The target was a four helix bundle protein from a Deltaproteobacteria bacterium: MPGPNHLQAPSSRLVALRLAQDAAVRLLRALPRSVRGCGDLGDQARRAAVAVALNLAEGHAARGGNRLQHWRVAHGSCQEVKCALSLLEAVGALPEDAAQELLEAFDRVGRVTWGLLRRPGR

The starting binder was this nanobody, numbered sequentially along its chain: QVQLQESGGGLVQAGGSLRLSCAASGTIVSINFMGWYRQAPGKEREFVATILTNGSTFYADSVKGRFTISRDNAKNTVYLQMNSLKPEDTAVYYCAVIQFGGRNVRYWGQGTQVTVSS

In silico complex, binder last:
């Protein structure tokens, strides 16, 4: 008979949270300590990356309108991270290949989070 | 394909103000960021400010507190309010749009001259 193990894949909520935590850690390790001429850029990126993971975790634990609000913040923070990464690459503070890998990671988090927002009731 | 048209450059005295505008047209995705870079003679192009569709902003240290970026999403237009201008702000200012799809694509305007006299 088909068992629970056959159908037991991680929920989209768990996938989003796991992806966000992994992406945030990779970003925190990759960012330079300071960015010449743009001193707040790294800090903005770090705060946004942590905000993605924190808000997905809080939305995972919440229900209803509170859940959706946290997931909306997580989605917006993903876009903020992607912008900061593009700027870090453009000013030469992050190598192109490192920036691209992180951009793809946060783009994936953003897409899965968007999926949660379209179908929140699970 | 995105086309960018800057306007609002000119000559201004130190301490004065100027407002730049940039209208984007063509195929623009809903999630993008628009911004400004500048290039002084003999120097590399440098980041000035950017704003995301959701209103989040980023500024270079040299302009923070003096320049304010804003956007009108319905018009796909970005604005740069430049106050307390200094001769060091003299440059060609370029509008940029960055769009996310399968690739990160940047579009540049033709530039508008800003000259700040003492």
């Amino acid at each position: 008979m088909p068992g629970p193990n056959h159908l037991q894949a991680p929920s989209s909520r768990l996938v989003a949270l796991r992806l966000a935590q992994d992406a945030a850690v990779r970003l925190l390790r990759a960012l330079p300590r300071s960015v010449r001429g743009c001193g707040d850029l790294g800090d903005q990126a770090r705060r946004a990356a942590v905000a993605v993971a924190l808000n997905l975790a809080e939305g995972h634990a919440a229900r209803g309108g509170n859940r959706l609000q946290h997931w909306r913040v997580a989605h917006g923070s993903c876009q903020e991270v992607k912008c900061a990464l593009s700027l870090l690459e453009a000013v030469g503070a992050l190598p192109e290949d490192a920036a691209q890998e992180l951009l793809e990671a946060f783009d994936r988090v953003g897409r899965v989070t968007w999926g949660l927002l379209r179908r929140p009731g699970r | 394909q995105v086309q960018l048209q800057e306007s609002g450059g000119g000559l201004v005295q130190a301490g004065g103000s100027l407002r730049l505008s940039c209208a984007a047209s063509g195929t623009i995705v809903s999630i993008n960021f628009m911004g400004w870079y500048r290039q002084a003679p003999g120097k590399e192009r440098e980041f000035v400010a950017t704003i995301l569709t959701n209103g989040s902003t980023f500024y270079a240290d040299s302009v923070k507190g003096r320049f304010t970026i804003s956007r009108d999403n319905a018009k796909n237009t970005v604005y740069l309010q430049m106050n307390s201008l200094k001769p060091e702000d003299t440059a060609v200012y370029y509008c940029a749009v960055i769009q996310f799809g399968g690739r990160n694509v940047r579009y540049w305007g033709q530039g508008t001259q800003v000259t700040v006299s003492s």

None of these binders was made or tested; all structures and binding effects are predictions.

The first candidate changed binder isoleucine 28 to threonine, isoleucine 31 to leucine and phenylalanine 100 to tyrosine. In CDR1, Ile28 had no steady contact and Ile31 rested on target Gln79; in CDR3, Phe100 lay against target Lys82 and Leu103. Once these edits were introduced, the predicted interaction weakened sharply. No reliable pose emerged to show which edit was responsible, and the starting design remained the template for further edits.

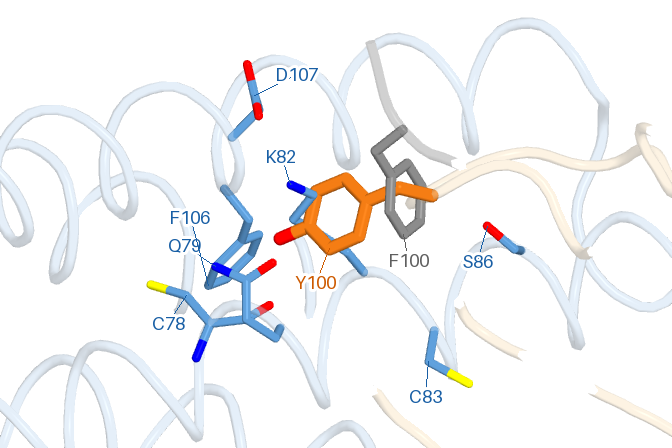
Phenylalanine 100 to tyrosine is overlaid on the template's pose near target Lys82 and Asp107, with the old side chain gray, the new one orange and target residues blue. Each close-up shows one of several predicted models, with close polar atoms joined by dashes; a bond that most other predictions lack is treated as absent in the text.

Next came phenylalanine 58 to tyrosine and asparagine 104 to leucine. Phe58 in CDR2 sat among target Leu41, Gln44, Glu80, Cys83, Ala84 and Leu87, while Asn104 in CDR3 hydrogen-bonded to target Ser86. In the model, the pair seemed highly unfavorable to binding. The binder could not be placed with confidence. Leucine cannot keep that hydrogen bond, and a hydroxyl may have been costly to bury in the largely nonpolar pocket.

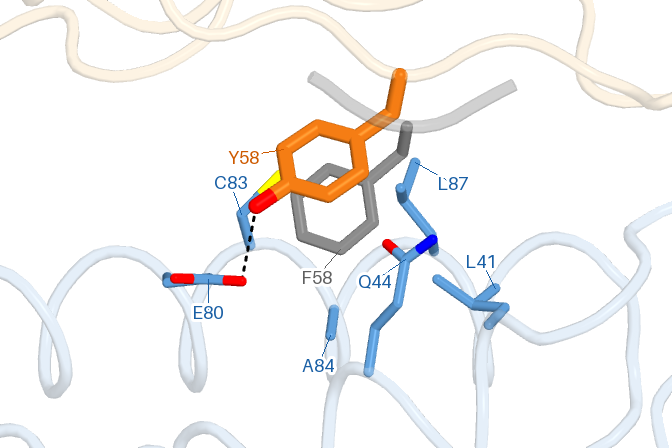
Phenylalanine 58 to tyrosine is shown among target Leu41, Gln44, Cys83 and Leu87.

The third candidate combined methionine 34 to asparagine, threonine 53 to isoleucine and arginine 106 to histidine, one in each CDR. Only Arg106 had reached the target, grazing Ser86 and Ala90. These edits left a much weaker predicted binder, with no dependable pose. The side chain at position 34 usually points into a nanobody's core, so a polar replacement may have disturbed the fold.

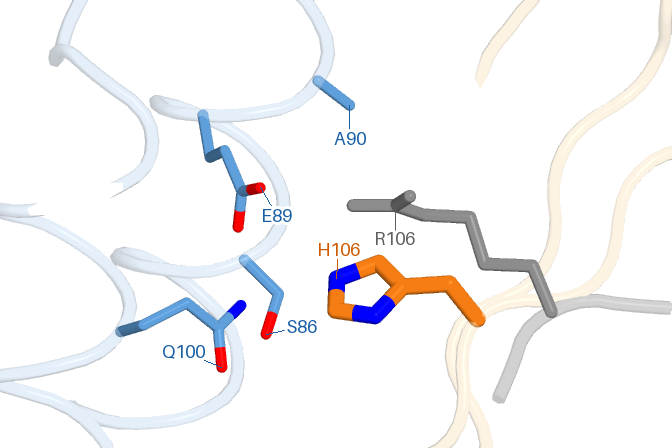
Arginine 106 to histidine is shown near target Ser86, Glu89 and Ala90.

Phenylalanine 58 to tyrosine and asparagine 104 to leucine returned, joined by arginine 106 to asparagine. The old residues had filled the pocket beside target Leu41, bonded to target Ser86 and brushed target Ala90, respectively. With these edits in place, the computed interaction weakened greatly. Again no pose was trustworthy, which cast suspicion on the repeated pair without separating its members.

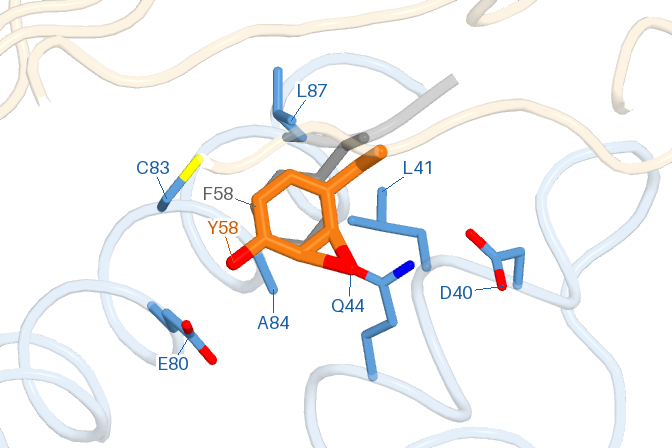
Phenylalanine 58 to tyrosine is shown with target Asp40, Leu41, Gln44 and Leu87.

The fifth candidate carried isoleucine 31 to lysine, threonine 50 to asparagine and phenylalanine 58 to tyrosine. Ile31 had touched target Gln79, and Thr50 in CDR2 had shared target Leu87 with Phe58. Placed in the template, the set appeared very unfavorable to predicted binding. The pose was unresolved, but all three edits added polarity where side chains had packed, which may have been the cost.

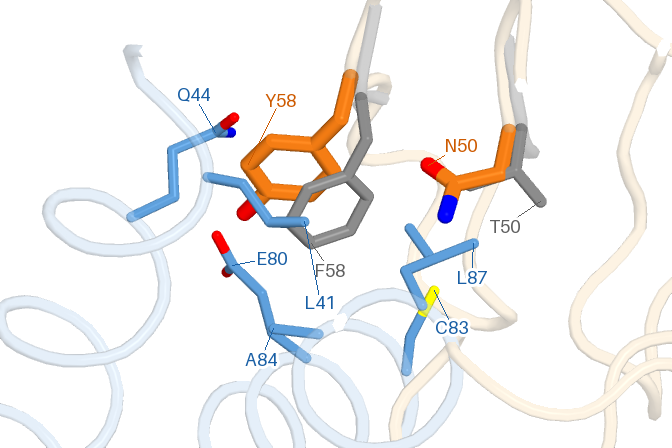
Phenylalanine 58 to tyrosine and threonine 50 to asparagine are overlaid on the template's pose near target Cys83 and Leu87.

The sixth changed asparagine 54 to serine, serine 56 to lysine and phenylalanine 100 to tyrosine. In CDR2, Asn54 had skimmed target Gly76 and Ser56 target Glu80, while Phe100 leaned on target Lys82 and Leu103. The edits left the nanobody a far weaker binder in the prediction. There was no settled pose, and so no contacts to explain the loss.

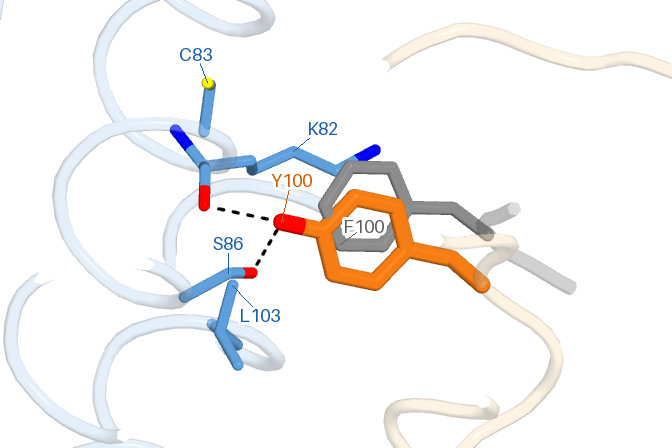
Phenylalanine 100 to tyrosine is shown beside target Lys82, Ser86 and Leu103.

The seventh joined serine 56 to lysine with valine 105 to isoleucine and arginine 106 to tryptophan. Ser56 had only grazed target Glu80, and Arg106 target Ser86 and Ala90; Val105 had no steady partner. Once these edits were introduced, the predicted interaction strengthened, and this candidate became the template. Lys56 lay along target Glu80 and formed a salt bridge with it, Trp106 covered target Ala90, and Ile105 stayed unengaged. A matched charge and a broad ring over a small nonpolar residue plausibly outweighed the loss of binder Ile31's contact with target Gln79 and binder Thr57's backbone hydrogen bond to target Gln44.

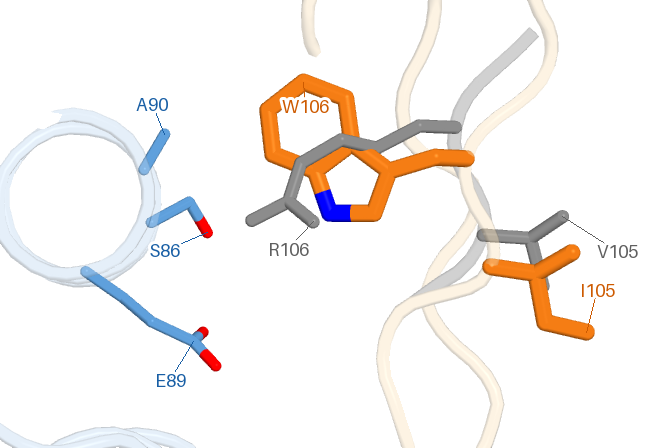
Arginine 106 to tryptophan and valine 105 to isoleucine are shown near target Ser86, Glu89 and Ala90.

Phenylalanine 33 to tryptophan, threonine 50 to isoleucine and asparagine 104 to methionine followed. Phe33 in CDR1 had pressed against target Gln79, Lys82 and Cys83, Thr50 had met target Leu87, and Asn104 had bonded to target Ser86. In the new template, these edits seemed strongly unfavorable to modelled binding. No clear pose was found; crowding at the center and removal of the bonding amide were both plausible causes.

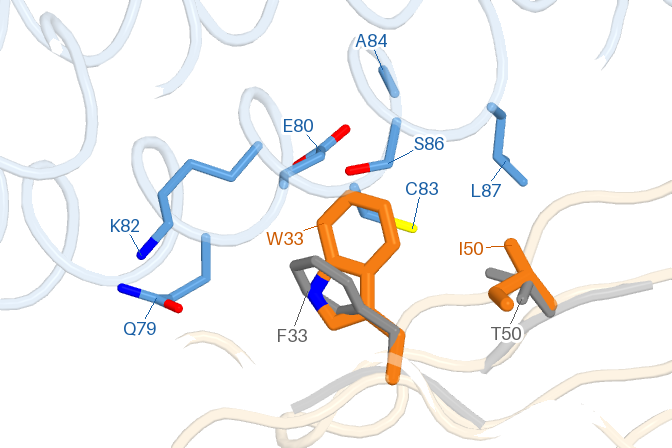
Phenylalanine 33 to tryptophan and threonine 50 to isoleucine are overlaid on the template's pose near target Lys82, Cys83 and Leu87.

The ninth candidate changed glutamine 99 to lysine and phenylalanine 100 to tyrosine in CDR3. Gln99 had no steady contact, and Phe100 lay on target Lys82 and Leu103. The pair left a much stronger predicted binder, which became the template. Tyr100 kept both partners and also reached target Asp107, while Lys99 found none. Binder Thr57 regained its bond to target Gln44, and binder Thr50 moved from target Leu87 to Cys83. A hydroxyl-tipped ring may suit this charged edge, though the edits were not separated. The same tyrosine had appeared in two poor candidates, so its companions or the template evidently mattered.

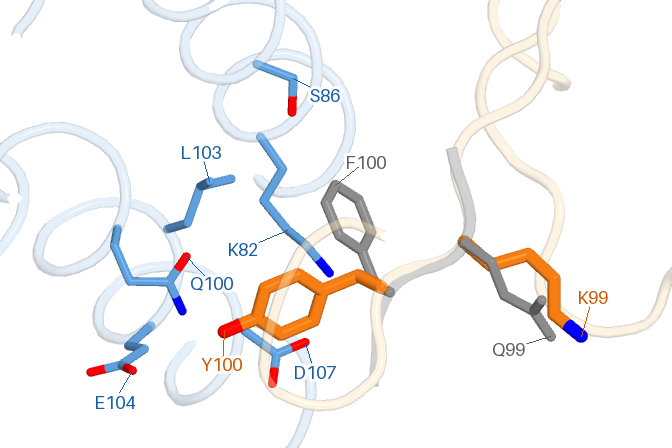
Phenylalanine 100 to tyrosine and glutamine 99 to lysine are shown with target Lys82, Leu103 and Asp107.

The tenth carried phenylalanine 33 to tyrosine, threonine 50 to isoleucine and isoleucine 98 to valine. Phe33 and Thr50 had converged on target Cys83, and Ile98 in CDR3 had brushed target Ser86. With these edits, the computed interaction weakened markedly. The pose shifted: Tyr33 hydrogen-bonded to target Ser86 and joined Ile50 on target Leu87, Val98 made no steady contact, and binder Leu52 lost target Gln79 and Glu80. The new bond apparently did not repay the displaced packing.

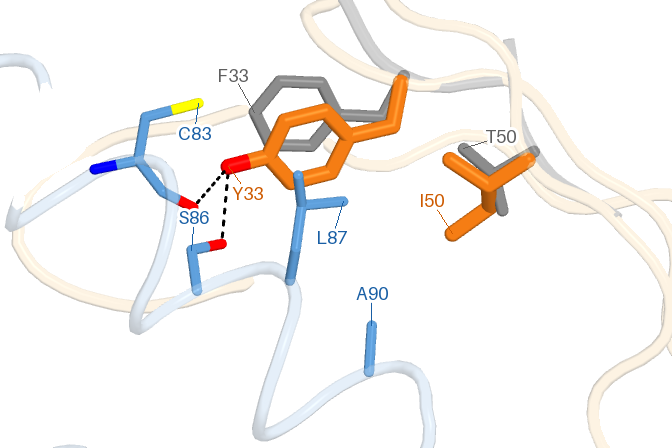
Phenylalanine 33 to tyrosine and threonine 50 to isoleucine are shown near target Ser86 and Leu87, with the template laid onto the new pose.

Asparagine 32 to aspartate, in CDR1, was then paired with isoleucine 98 to threonine. The old residues had lightly touched target Gln79 and Ser86, respectively. The pair seemed unfavorable to predicted binding. Asp32 nevertheless gained a hydrogen bond to target Gln79 and a salt bridge with target Lys82, while Thr98 had no steady contact. The contacts did not explain the decline; stripping water from the charge, or losing isoleucine's support of CDR3, may have contributed.

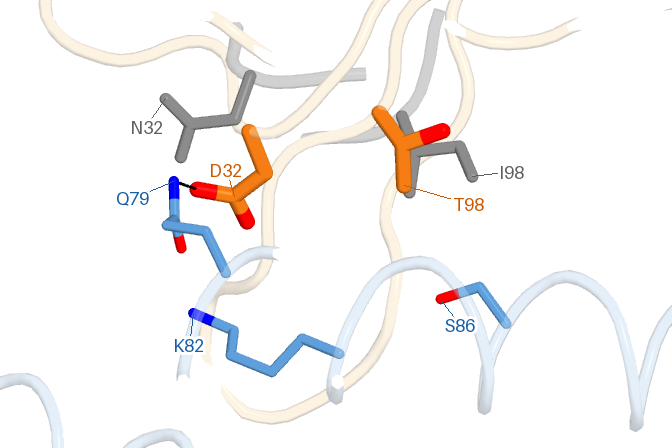
Asparagine 32 to aspartate and isoleucine 98 to threonine are shown with target Gln79, Lys82 and Ser86.

The twelfth candidate changed phenylalanine 58 to tryptophan, tyrosine 100 to glycine and asparagine 104 to glutamine. Phe58 had filled its pocket, Tyr100 had spanned target Lys82, Leu103 and Asp107, and Asn104 had bonded to target Ser86. The result was predicted to be a far weaker binder. Trp58 kept the pocket contacts and hydrogen-bonded to target Gln44, but binder Thr57 lost its own bond there. Gly100 only grazed target Lys82, and Gln104 left target Ser86 for Leu103. Losing the ring and the serine bond probably outweighed the gains, which included a backbone bond from binder Gly102 to target Asp107.

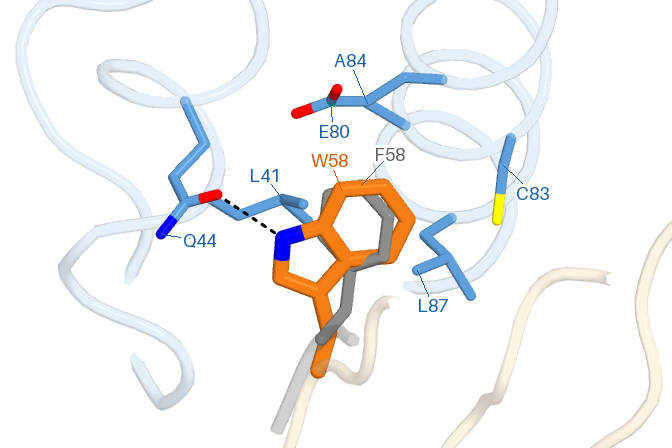
Phenylalanine 58 to tryptophan is shown among target Leu41, Gln44, Glu80 and Leu87.

Next were leucine 52 to tyrosine, arginine 103 to lysine and asparagine 104 to phenylalanine. Leu52 in CDR2 had nestled against target Gln79, Glu80 and Cys83, Arg103 had skimmed target Gln100, and Asn104 had held target Ser86. In the model, the set appeared highly unfavorable to binding. No credible pose remained, perhaps because two bulky rings replaced snug residues, one of them a hydrogen-bond partner.

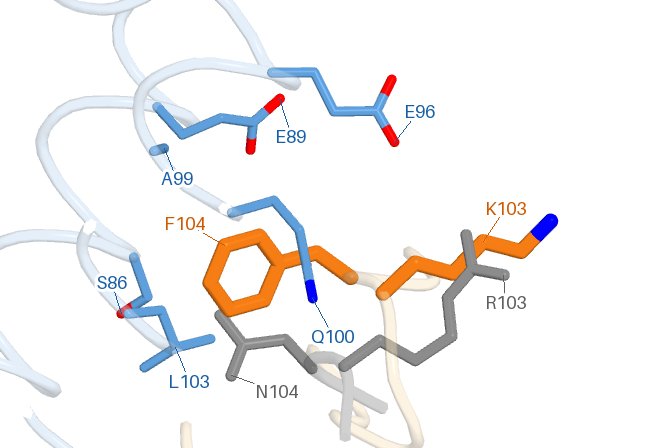
Asparagine 104 to phenylalanine and arginine 103 to lysine are shown near target Ser86, Gln100 and Leu103.

The fourteenth combined asparagine 54 to lysine, asparagine 104 to alanine and tryptophan 106 to tyrosine. On the target, these had respectively grazed Gly76, bonded to Ser86 and covered Ala90. The edits left a much weaker computed binder. Lys54 found no partner, Ala104 and Tyr106 made only glancing contact, and binder Thr57 lost its bond to target Gln44. The smaller side chains likely loosened CDR3's hold on the helix.

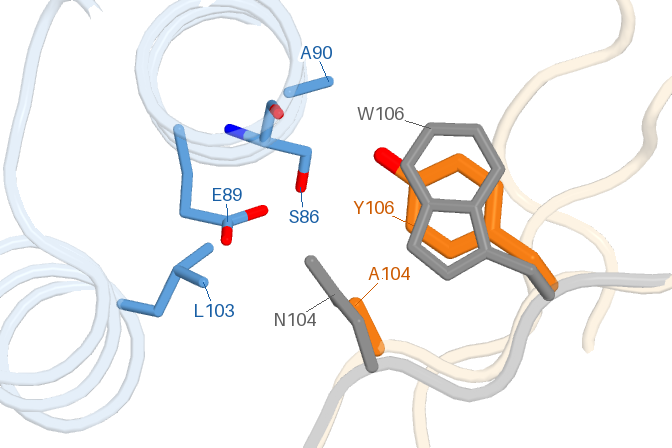
Asparagine 104 to alanine and tryptophan 106 to tyrosine are shown with target Ser86 and Ala90.

The fifteenth carried asparagine 32 to glutamine, leucine 52 to tyrosine and phenylalanine 58 to glycine. Asn32 had brushed target Gln79, Leu52 had rested on target Gln79, Glu80 and Cys83, and Phe58 had filled the pocket between target Leu41 and Leu87. Placed in the template, the set seemed very unfavorable to predicted binding. The pose shifted: Gly58 only skimmed target Asp40 and Gln44, Gln32 grazed target Cys83, and Tyr52 bonded to target Gln44 while lying against Glu80, Cys83 and Ala84. Binder Met34 and Phe47 gained contacts, but binder Phe33 and Thr50 came off target Cys83. The rearrangement apparently could not make up for the missing ring.

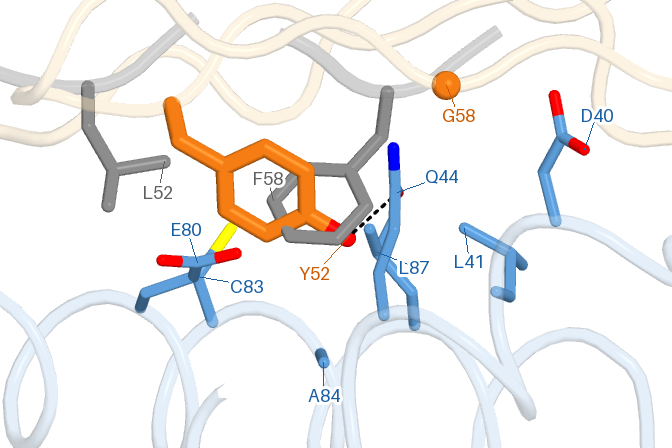
Leucine 52 to tyrosine and phenylalanine 58 to glycine are shown among target Leu41, Gln44, Glu80 and Cys83.

The sixteenth changed valine 29 to phenylalanine, asparagine 54 to serine and glycine 101 to arginine, one in each CDR. Only Asn54 had even brushed the target, at Gly76. Once these edits were introduced, the predicted interaction strengthened, and they were kept. None of the new residues made steady contact, so direct contacts did not explain the gain; an effect on loop shape was possible.

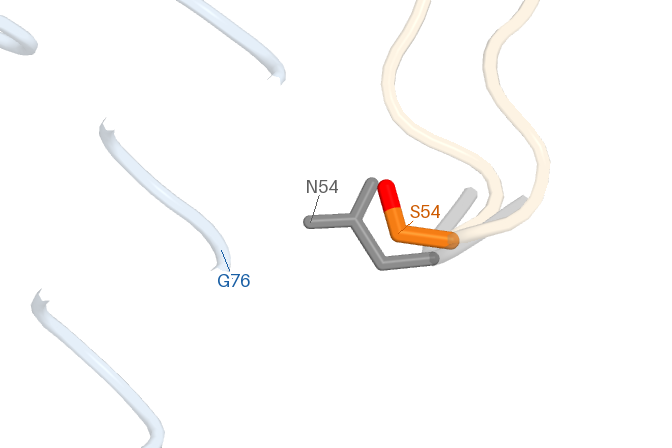
Asparagine 54 to serine is shown near target Gly76.

That candidate was the best design overall, predicted to bind far better than the starting nanobody: QVQLQESGGGLVQAGGSLRLSCAASGTIFSINFMGWYRQAPGKEREFVATILTSGKTFYADSVKGRFTISRDNAKNTVYLQMNSLKPEDTAVYYCAVIKYRGRNIWYWGQGTQVTVSS

It carried Lys56, Ile105 and Trp106 from the seventh candidate, Lys99 and Tyr100 from the ninth, and Phe29, Ser54 and Arg101 from the sixteenth. Its interface was modelled with confidence and included a backbone hydrogen bond from binder Gly102 to target Gln100.

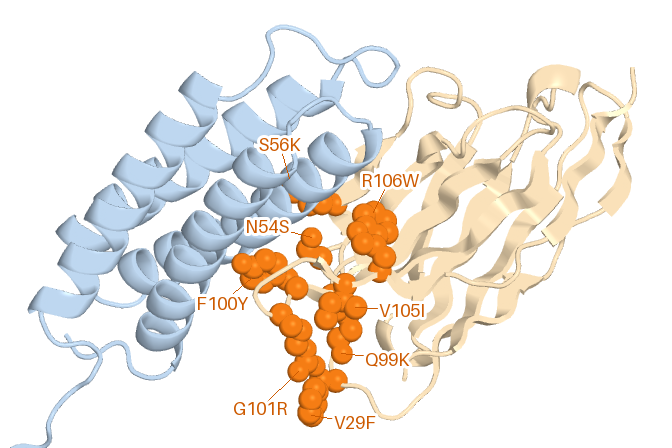
The whole final complex is shown with the target pale blue, the binder pale orange and the side chains that differ from the start as orange spheres.

Against this target, the predictions favored a closely fitted, largely nonpolar center. Binder Phe58 filled the pocket between target Leu41 and Leu87, while binder Phe33, Thr50 and Leu52 gathered around target Cys83. The unedited framework held the neighboring loop and helix, with binder Phe47 on target Cys38 and Leu87, binder Asp61 bonded to the target backbone from Gly37 to Gly39, and binder Lys64 paired with target Asp40. Around the center, the predictions favored a positive charge at binder position 56 facing target Glu80, a tyrosine at 100 spanning target Lys82, Leu103 and Asp107, a short amide at 104 bonding to target Ser86, and a broad ring at 106 over target Ala90.

They disfavored changing the size or polarity of binder residues 33, 50, 52 and 58, or replacing binder Asn104. Every candidate that did so was predicted to bind far worse, although edits always came in groups and no single one could be blamed. A new hydrogen bond or salt bridge was no guarantee of improvement: the predicted gains came from edits at the rim and in the surrounding loops that left those central residues in place.